# A nanobody interface on lumazine synthase

A phenylalanine on a β-strand lies at the heart of this site on 6,7-dimethyl-8-ribityllumazine synthase, a riboflavin biosynthesis enzyme from Bacteroidota. Its backbone is available for hydrogen bonding, and helices and loops surround it with largely nonpolar surface. The binder is a nanobody (VHH) of 124 residues, numbered sequentially along the chain rather than by an antibody scheme. All structures and binding effects described here are computed, and none has been tested experimentally.

Target sequence: MKGFKPDIQVLNNTTVKVSIIVARWNSFITEKLLNSAKSTLIENGLSANHIQIMYVPGCFELPYAAKYSLAQADAAIVIGCLIQGDTPHFEYIAQACAHGTMQVSLETLKPCVFAVLTVLNETQALERTDENRVGDKGKEAALSLIQLLNLK

Starting binder: EVQLVESGGGLVQPGGSLRLSCAASGRISENFIQGWYRQAPGKGRELVAGILLGNGFPGYADSVKGRFTISRDNAKNTLYLQMNSLRPEDTAVYYCAFFTLLVADSPAPGIFYWGQGTLVTVSS

Structure prediction before any mutation:
């Protein structure tokens, strides 16, 4: 299925600080997502020195780190990749991370975009890092964040 | 497709109360947030309260904590905002919205579904 691509919008308030929290698990994917998200934020008006990057071991740690970083940041993106077969707890981890991230966003009332892939295999993960295949989910995360920030 | 219809707005004196309702039609994922935004004249939209559909976890803007309560009746697919101790600065058009923070395969991430809005005027 084709991914949905949000409309591109230039960031209205370029003084915001954005934290990107990246899981090291499956780093061959999460580094691609990080690079796309960072590049997209910069291309749409955010200075590189307004982007903080923080690494965590895995997806289970993403909500905690997001909450920690939102004490100083105005918004966050959490990046991860879960491939079925990496662990028998695949669905449990995916659900706990998604719900934890959304609760952090509601607790802080700051946008926290969830860019964690939950896929069956490495091919599906790679397809989601590529605009010419399923779509670049790192880019889509950054565009979604810009839309949320521009609601003000 | 989700459609949202707000109701319950009106004119109220400072210190008064109103209850807003948002009836939703269509299927909604438990991974969505449903919330109330408001827009005062000449200003942008501000999220004042939200609720996570999967587990009912609520969040509030500092400006409304202790005065507003968000709740949801899952059987009626209806979101509520109980607004107490209203102040003139609460005057705005209130919008019900659905959004997701998930950048997943489908449906499209970051989509906002908006209602038409309901006007709340707080005036002495």
């Amino acid at each position: 299925m084709k991914g949905f691509k949000p409309d591109i919008q230039v960031l209205n308030n370029t003084t915001v600080k954005v934290s990107i929290i990246v899981a090291r698990w499956n780093s061959f994917i999460t580094e691609k997502l990080l690079n796309s998200a960072k590049s997209t934020l910069i291309e749409n008006g955010l200075s590189a020195n307004h982007i903080q990057i923080m690494y965590v071991p895995g997806c289970f740690e993403l909500p905690y780190a997001a909450k920690y970083s939102l004490a100083q940041a105005d918004a966050a993106i959490v990046i991860g990749c879960l491939i079925q077969g990496d662990t028998p707890h695949f669905e449990y981890i995916a659900q706990a991370c998604a719900h934890g991230t959304m609760q952090v966003s509601l607790e802080t009332l700051k946008p926290c975009v969830f860019a964690v892939l939950t896929v069956l295999n490495e091919t599906q993960a790679l397809e989601r890092t590529d605009e010419n295949r399923v779509g670049d989910k790192g880019k889509e995360a950054a565009l979604s964040l810009i839309q949320l920030l521009n609601l003000k | 497709e989700v459609q949202l219809v707000e109701s319950g707005g009106g004119l109220v004196q400072p210190g008064g109360s109103l209850r807003l309702s948002c009836a939703a039609s269509g299927r909604i994922s438990e991974n969505f947030i449903q919330g109330w935004y408001r827009q005062a004249p000449g200003k942008g939209r501000e999220l004042v309260a939200g609720i996570l559909l999967g587990n009912g976890f609520p969040g509030y803007a500092d400006s409304v904590k202790g005065r507003f309560t968000i709740s949801r009746d899952n059987a009626k697919n209806t979101l509520y905002l109980q607004m107490n101790s209203l102040r003139p600065e609460d005057t705005a058009v209130y919008y019900c919205a659905f959004f997701t923070l998930l950048v997943a395969d489908s449906p499209a991430p970051g989509i906002f579904y908006w209602g038409q809005g309901t006007l709340v005027t707080v005036s002495s």

In the starting model, CDR3 residues L101 and V103 pair with the backbone of target F114. CDR2 residue F57 lies across target Q103, L106 and E107, while binder Y37, F112 and W114 gather around target L151. Each step makes substitutions in the best design so far, called the reference, and is judged against it.

## The CDR3 loop and the helix beneath CDR2

With the starting design as the baseline, D105->A/S106->G leaves predicted affinity about the same. Binder position 105 has no consistent contact in either form, and G106 only grazes target K137. These side chains seem to contribute little, and the reference stays.

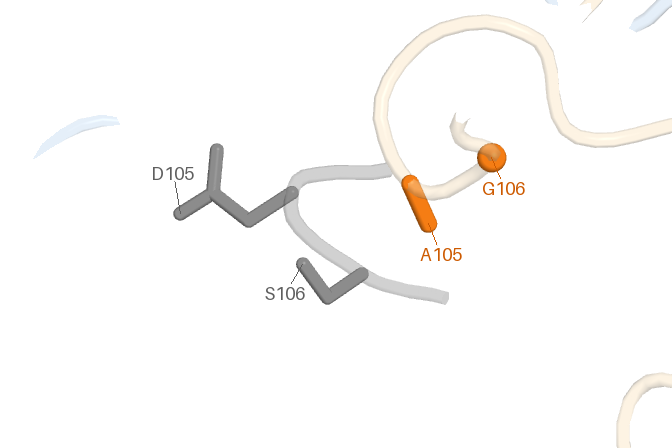
D105->A/S106->G is shown with old side chains in gray and new ones in orange; target residues, blue in these close-ups, are too distant to appear here. These views use one predicted model apiece and draw its polar contacts as dashes; only those that persist from model to model count as bonds in the text.

With G59->D/I111->L in place, the binder is predicted to underperform the reference by a wide margin. Binder G59 originally brushes target L106 and L109, and I111 brushes target F4. The variant cannot be placed reliably. A carboxylate beside the leucines is a plausible liability, but this step does not separate the substitutions.

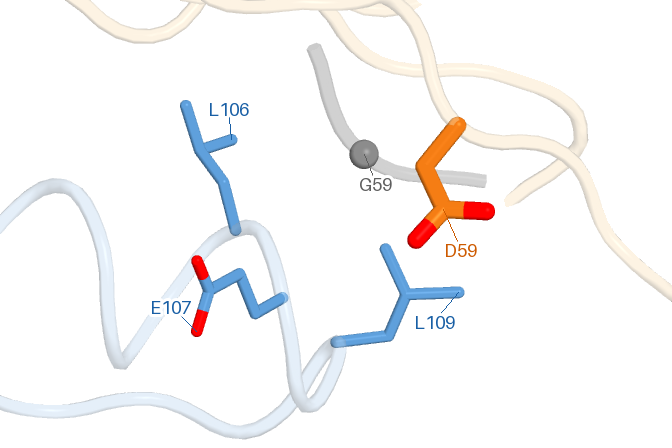
G59->D is shown with target L106, E107 and L109.

Once N31->Y/G50->N/I51->F is introduced, the modeled interaction weakens sharply. In the reference, binder N31 lightly meets target H99 and M102, while G50 and I51 skim target L106. All the replacements are larger and could crowd the helix or disturb the nanobody fold, though without a dependable pose the cause remains open.

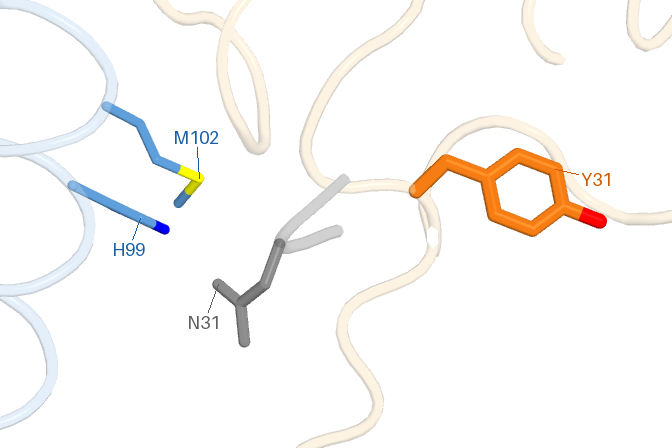
N31->Y is overlaid on the earlier pose, beside target H99 and M102.

F57->H greatly lowers predicted affinity relative to the reference. The binder's phenyl ring covers target L106 and the neighboring Q103 and E107, whereas the histidine variant has no well-defined position on the target. Histidine is also aromatic, so the loss suggests that the ring's size or nonpolar character matters.

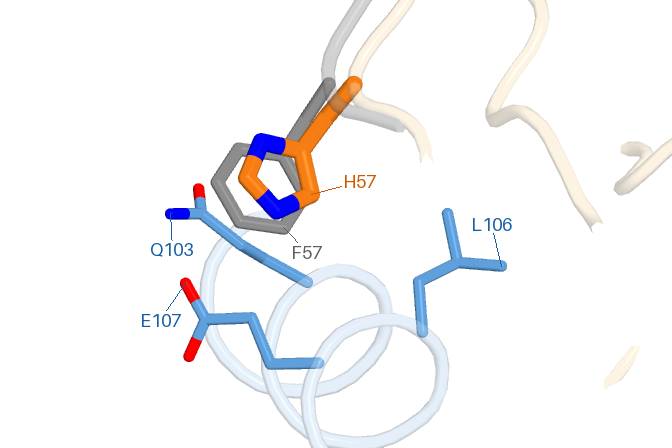
F57->H is shown with target Q103, L106 and E107.

## CDR3 along the strand and the target's N-terminus

With A104->D in place, the binder appears to match the reference in predicted binding. A faint contact with target K137 becomes a hydrogen bond involving backbone. Such a bond may only replace one made with water, and the substitution is not retained.

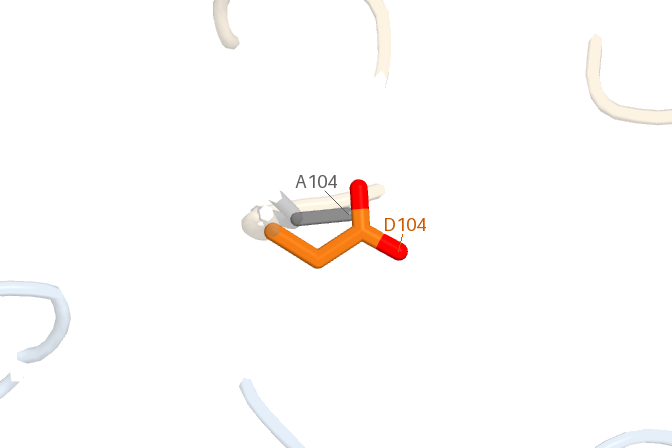
A104->D is shown, with no target residue near enough to draw.

Once F57->R/V103->Y/D105->W is introduced, the computed interaction becomes much weaker, and no trustworthy pose emerges. The substitutions put a charge where the binder's phenyl ring covered target L106. They also enlarge V103, which pairs with target F114 and fits against K137, E140 and A141. Either change could be damaging, while W105 replaces a residue with no regular contact.

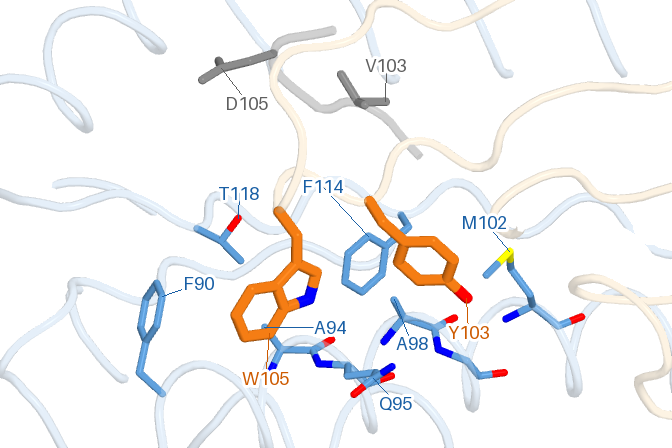
V103->Y/D105->W is overlaid on the earlier pose, among target residues including A98, H99, M102 and F114.

Against the reference, G110->D/I111->L raises predicted affinity. Binder position 110 moves from glancing contact with target S144 and Q147 to resting against G3, and L111 settles more firmly on target F4 than isoleucine did. Binder V103 also trades target K137 for V113. Leucine may suit the aromatic ring better, although neither substitution is isolated. Both are carried forward, and the tolerance of L111 here points toward G59->D as the earlier liability.

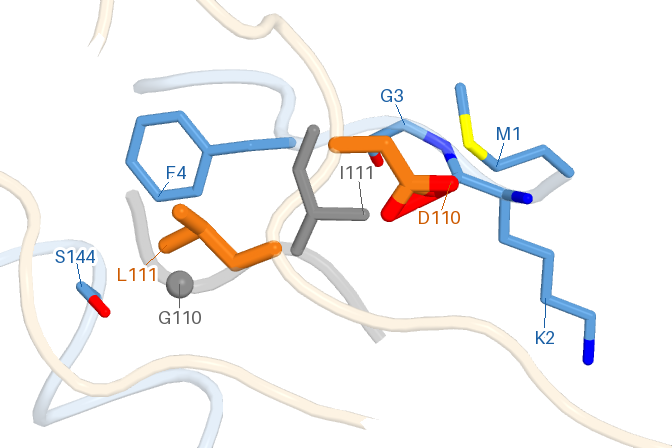
G110->D/I111->L is shown with target M1, K2, G3, F4 and S144.

With L102->E/D110->M/F112->W in place, the binder is expected to fall far short of the reference. Binder L102 touches target A98, M102 and F114, but glutamate keeps only F114 and brings a charge into a nonpolar patch. M110 shifts to target S144, and W112 exchanges target Q147 for P6. Binder L52 also loses target Q103 and L106. The glutamate is a reasonable suspect among these changes.

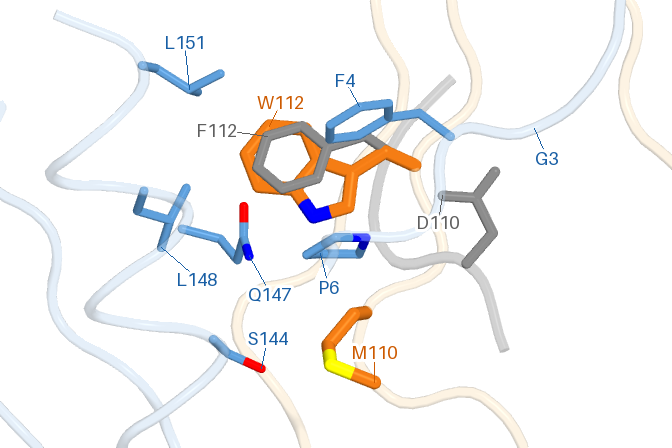
F112->W/D110->M is shown with target residues including P6, S144, L148 and L151.

## The CDR2 face and the CDR3 turn

Once G54->V is introduced, the predicted interaction strengthens. The binder's glycine has no steady partner, whereas valine lies against target H99. A compact nonpolar side chain probably helps by covering part of the imidazole ring and extending the contact along the helix. This variant becomes the reference.

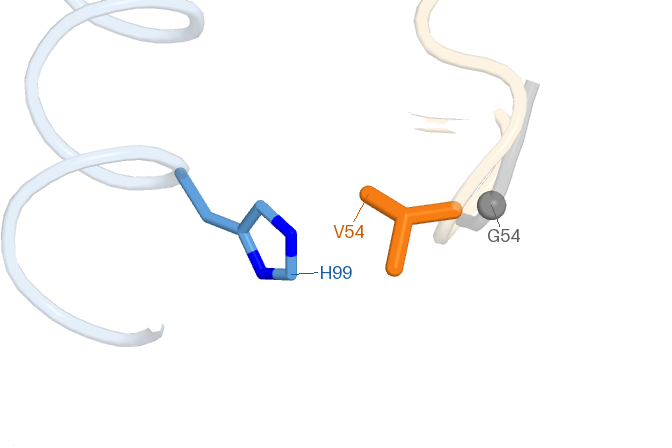
G54->V is shown with target H99.

With that design as the baseline, G59->R lowers predicted affinity severely and leaves the pose uncertain. The binder's glycine sits just against target L106 and L109. Both charges have now fared badly here, which suggests too little room for a side chain or a poor environment for charge. The reference stays.

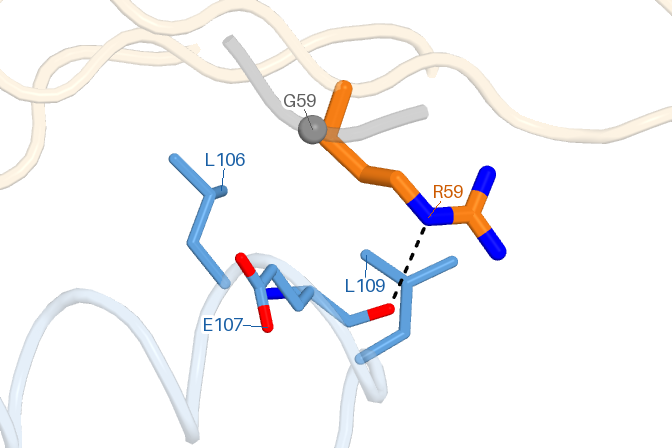
G59->R is shown with target L106, E107 and L109.

With F57->T/D110->Y in place, the binder appears far weaker than the reference in the model. T57 keeps target Q103 but gives up L106 and E107. Binder D110, by now only skimming target G3, F4 and K5, becomes a tyrosine that leans on F4 and S144. The lost helix coverage agrees with the histidine result, although the tyrosine may also carry a cost.

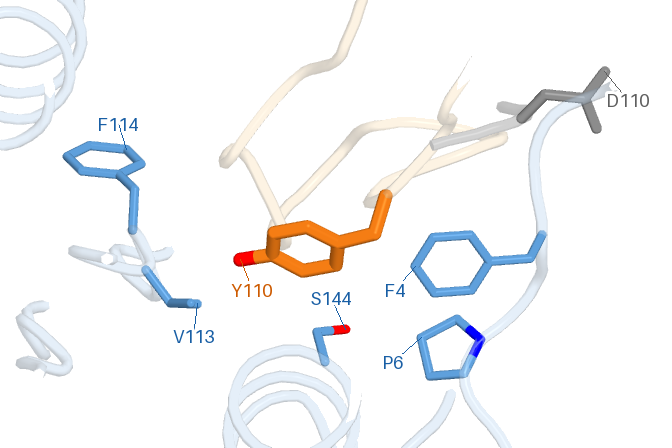
D110->Y is shown with target residues including F4, P6 and S144.

Once F32->W/A104->G/D110->G is introduced, the computed interaction grows stronger. Binder position 32 has no lasting target contact with either ring. A104, which lies along target A115, V116 and L117 in this reference, becomes a glycine that merely grazes K137, and G110 returns to the vicinity of target S144, Q147 and L148.

Elsewhere, binder V103 gains side-chain contact with target F114 and K137 while leaving V113, and the backbone of P109 hydrogen-bonds to target S144. Binder L111 loses target S144, and W114 loses L151. The glycines may let CDR3 seat differently, but no single substitution can be credited. All three are carried forward.

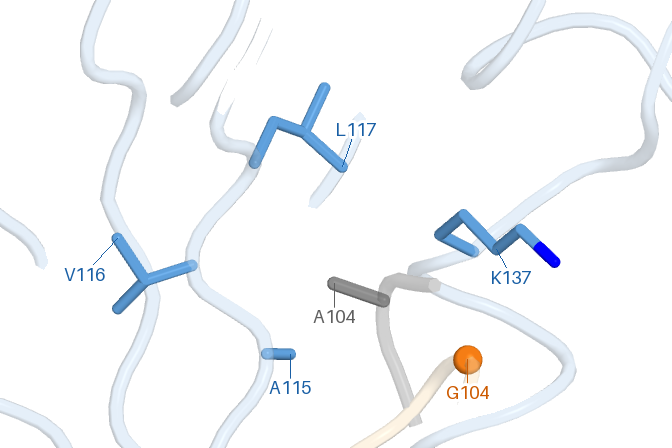
A104->G is shown with target A115, V116, L117 and K137.

## CDR3 and CDR2 against the flanking helices

Relative to the new reference, S106->G/P107->D/P109->K lowers predicted affinity. Binder positions 106 and 107 make little or no contact before or after. K109 drifts toward target F4 and K5, giving up proline's packing and hydrogen bond at S144. Binder L101 and V103 also lose packing with target M102 and F114, respectively. Removing the prolines may loosen the loop, and a new salt bridge from binder D105 to target R128 does not compensate.

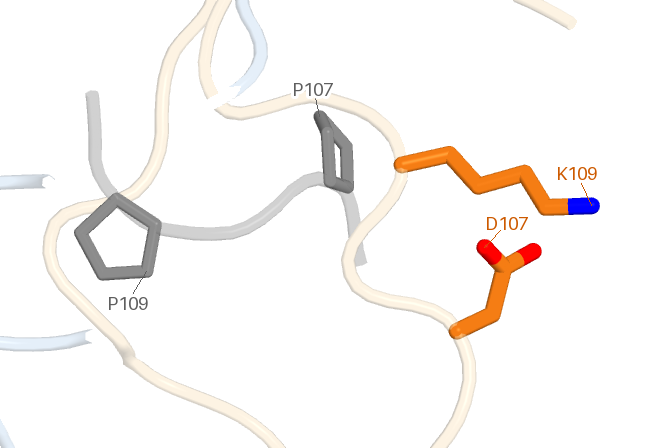
P109->K/P107->D is shown, with no target residue within drawing range.

With L52->V/G110->W in place, the binder is predicted to trail the reference badly. The shorter V52 retains target M102 and L106 but no longer reaches Q103. W110 extends to target K5 and P6, while binder P109 loses its packing at S144 and V103 its packing at F114. Shortened reach in CDR2 and displacement of CDR3 could both contribute.

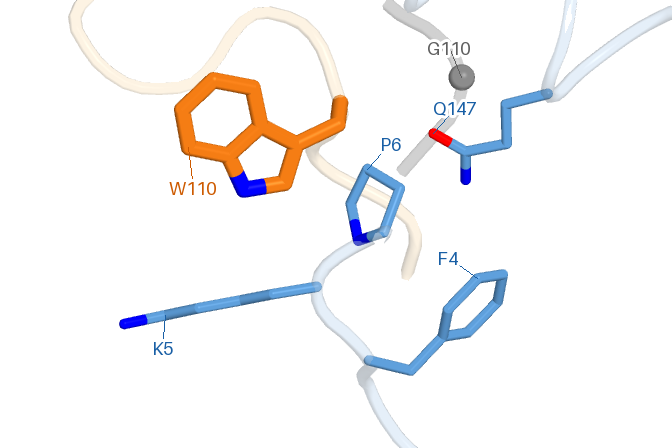
G110->W is shown with target F4, K5, P6 and Q147.

Once L101->I/G104->N/F112->L is introduced, the modeled interaction weakens. Binder I101 preserves the backbone pairing with target F114 and adds T101 and C112 to its contact with M102. N104 makes a backbone-mediated hydrogen bond with target K137, and binder D105 pairs with target R128. L112, however, loses the hold that phenylalanine had on target L148 and L151. That loss is the likeliest explanation, though it is not tested alone.

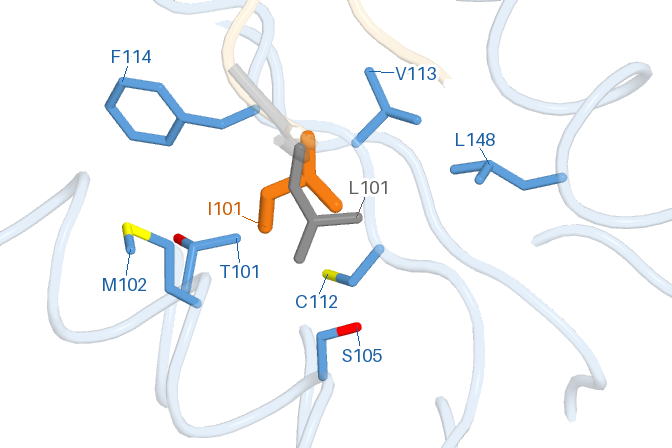
L101->I is shown with target residues including T101, M102, C112 and F114.

L111->F keeps predicted affinity near the baseline set by the reference. Both binder side chains rest against target F4, so this position seems to accept an aliphatic or an aromatic group. Leucine is kept.

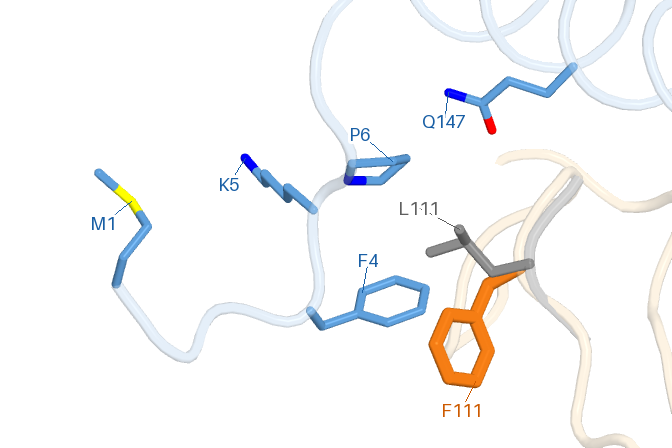
L111->F is shown with target M1, F4, K5, P6 and Q147.

With F57->V/G110->H in place, the binder is expected to bind much less well than the reference. V57 only brushes target Q103 and L106, suggesting that a small nonpolar group cannot stand in for the ring. H110 touches and hydrogen-bonds to target S144, but binder P109 loses those same interactions, and V103 loses its packing at target F114. The effects at 57 and 110 cannot be separated.

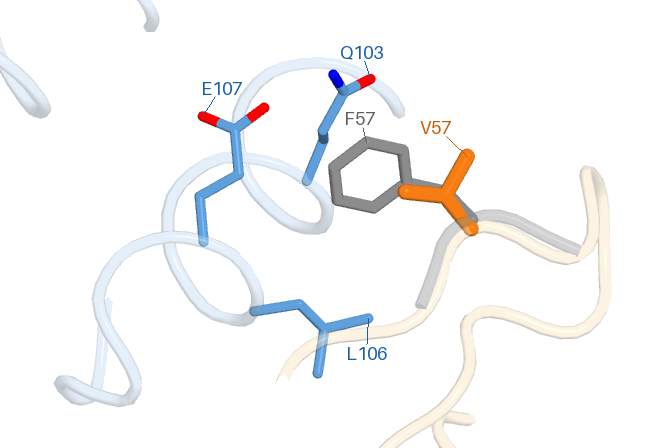
F57->V is shown with target Q103, L106 and E107.

Once V54->D is introduced, the predicted interaction weakens greatly. The aspartate hydrogen-bonds to target H99 in place of valine's nonpolar contact. Binder L101, V103 and L111 lose their packing with target M102, F114 and F4, respectively. The cost of desolvating a carboxylate, or a shift of the whole binder, may outweigh the new bond. Valine stays.

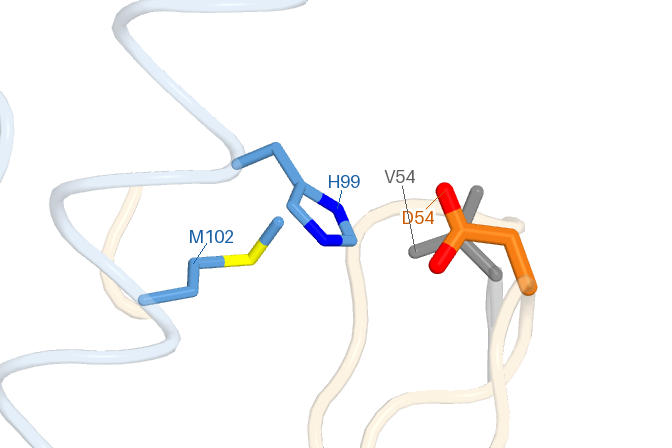
V54->D is shown with target H99 and M102.

## The resulting complex

The best design overall is the reference established by F32->W/A104->G/D110->G. It differs from the start by F32->W/G54->V/A104->G/I111->L, since position 110 has returned to glycine. Its interface is modeled with confidence, and its predicted binding is far better than that of the starting design.

Best design: EVQLVESGGGLVQPGGSLRLSCAASGRISENWIQGWYRQAPGKGRELVAGILLVNGFPGYADSVKGRFTISRDNAKNTLYLQMNSLRPEDTAVYYCAFFTLLVGDSPAPGLFYWGQGTLVTVSS

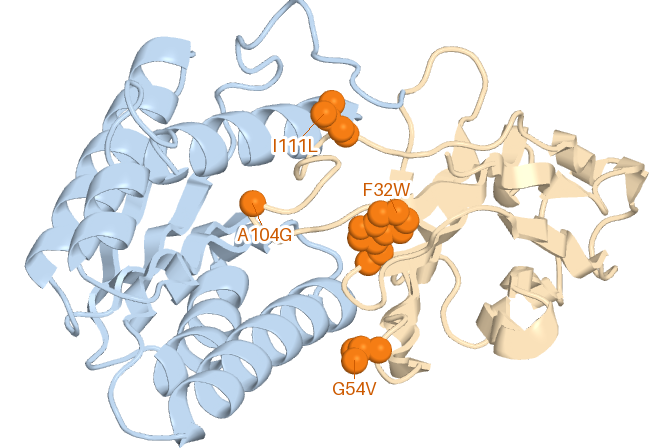
The whole complex is shown with the target in pale blue, the binder in pale orange and the side chains that differ from the start as orange spheres.

## What the target favors

The predictions favor a CDR3 that pairs with the backbone of target F114 through binder positions 101 and 103, supported by the nonpolar side chains of L101, L102 and V103. On the helix running through target H99 to E107, they favor valine at binder 54, which outperforms both glycine and aspartate, and phenylalanine at 57, where every variant with a replacement fares far worse. Binder L52 adds coverage of the same helix, and position 59 is best left as glycine among the residues tried.

Across the site, the favored design sets binder P109 against target S144, leucine or phenylalanine at 111 against target F4, and F112 over target L148 and L151. These preferences at 109 and 112, like those at 52, 102 and 103, rest on combined substitutions. Framework residues Y37, R45 and L47 contact target L151 or L109 but are never varied.

Glycines at binder 104 and 110 are compatible with the best predicted binding. Aspartate is tolerated at both, whereas every variant with a bulky residue at 110 does poorly, always alongside other changes. The models argue against placing charge on the nonpolar helix face, shrinking the aromatic side chains at 57 and 112, and giving up close packing for an added hydrogen bond or salt bridge.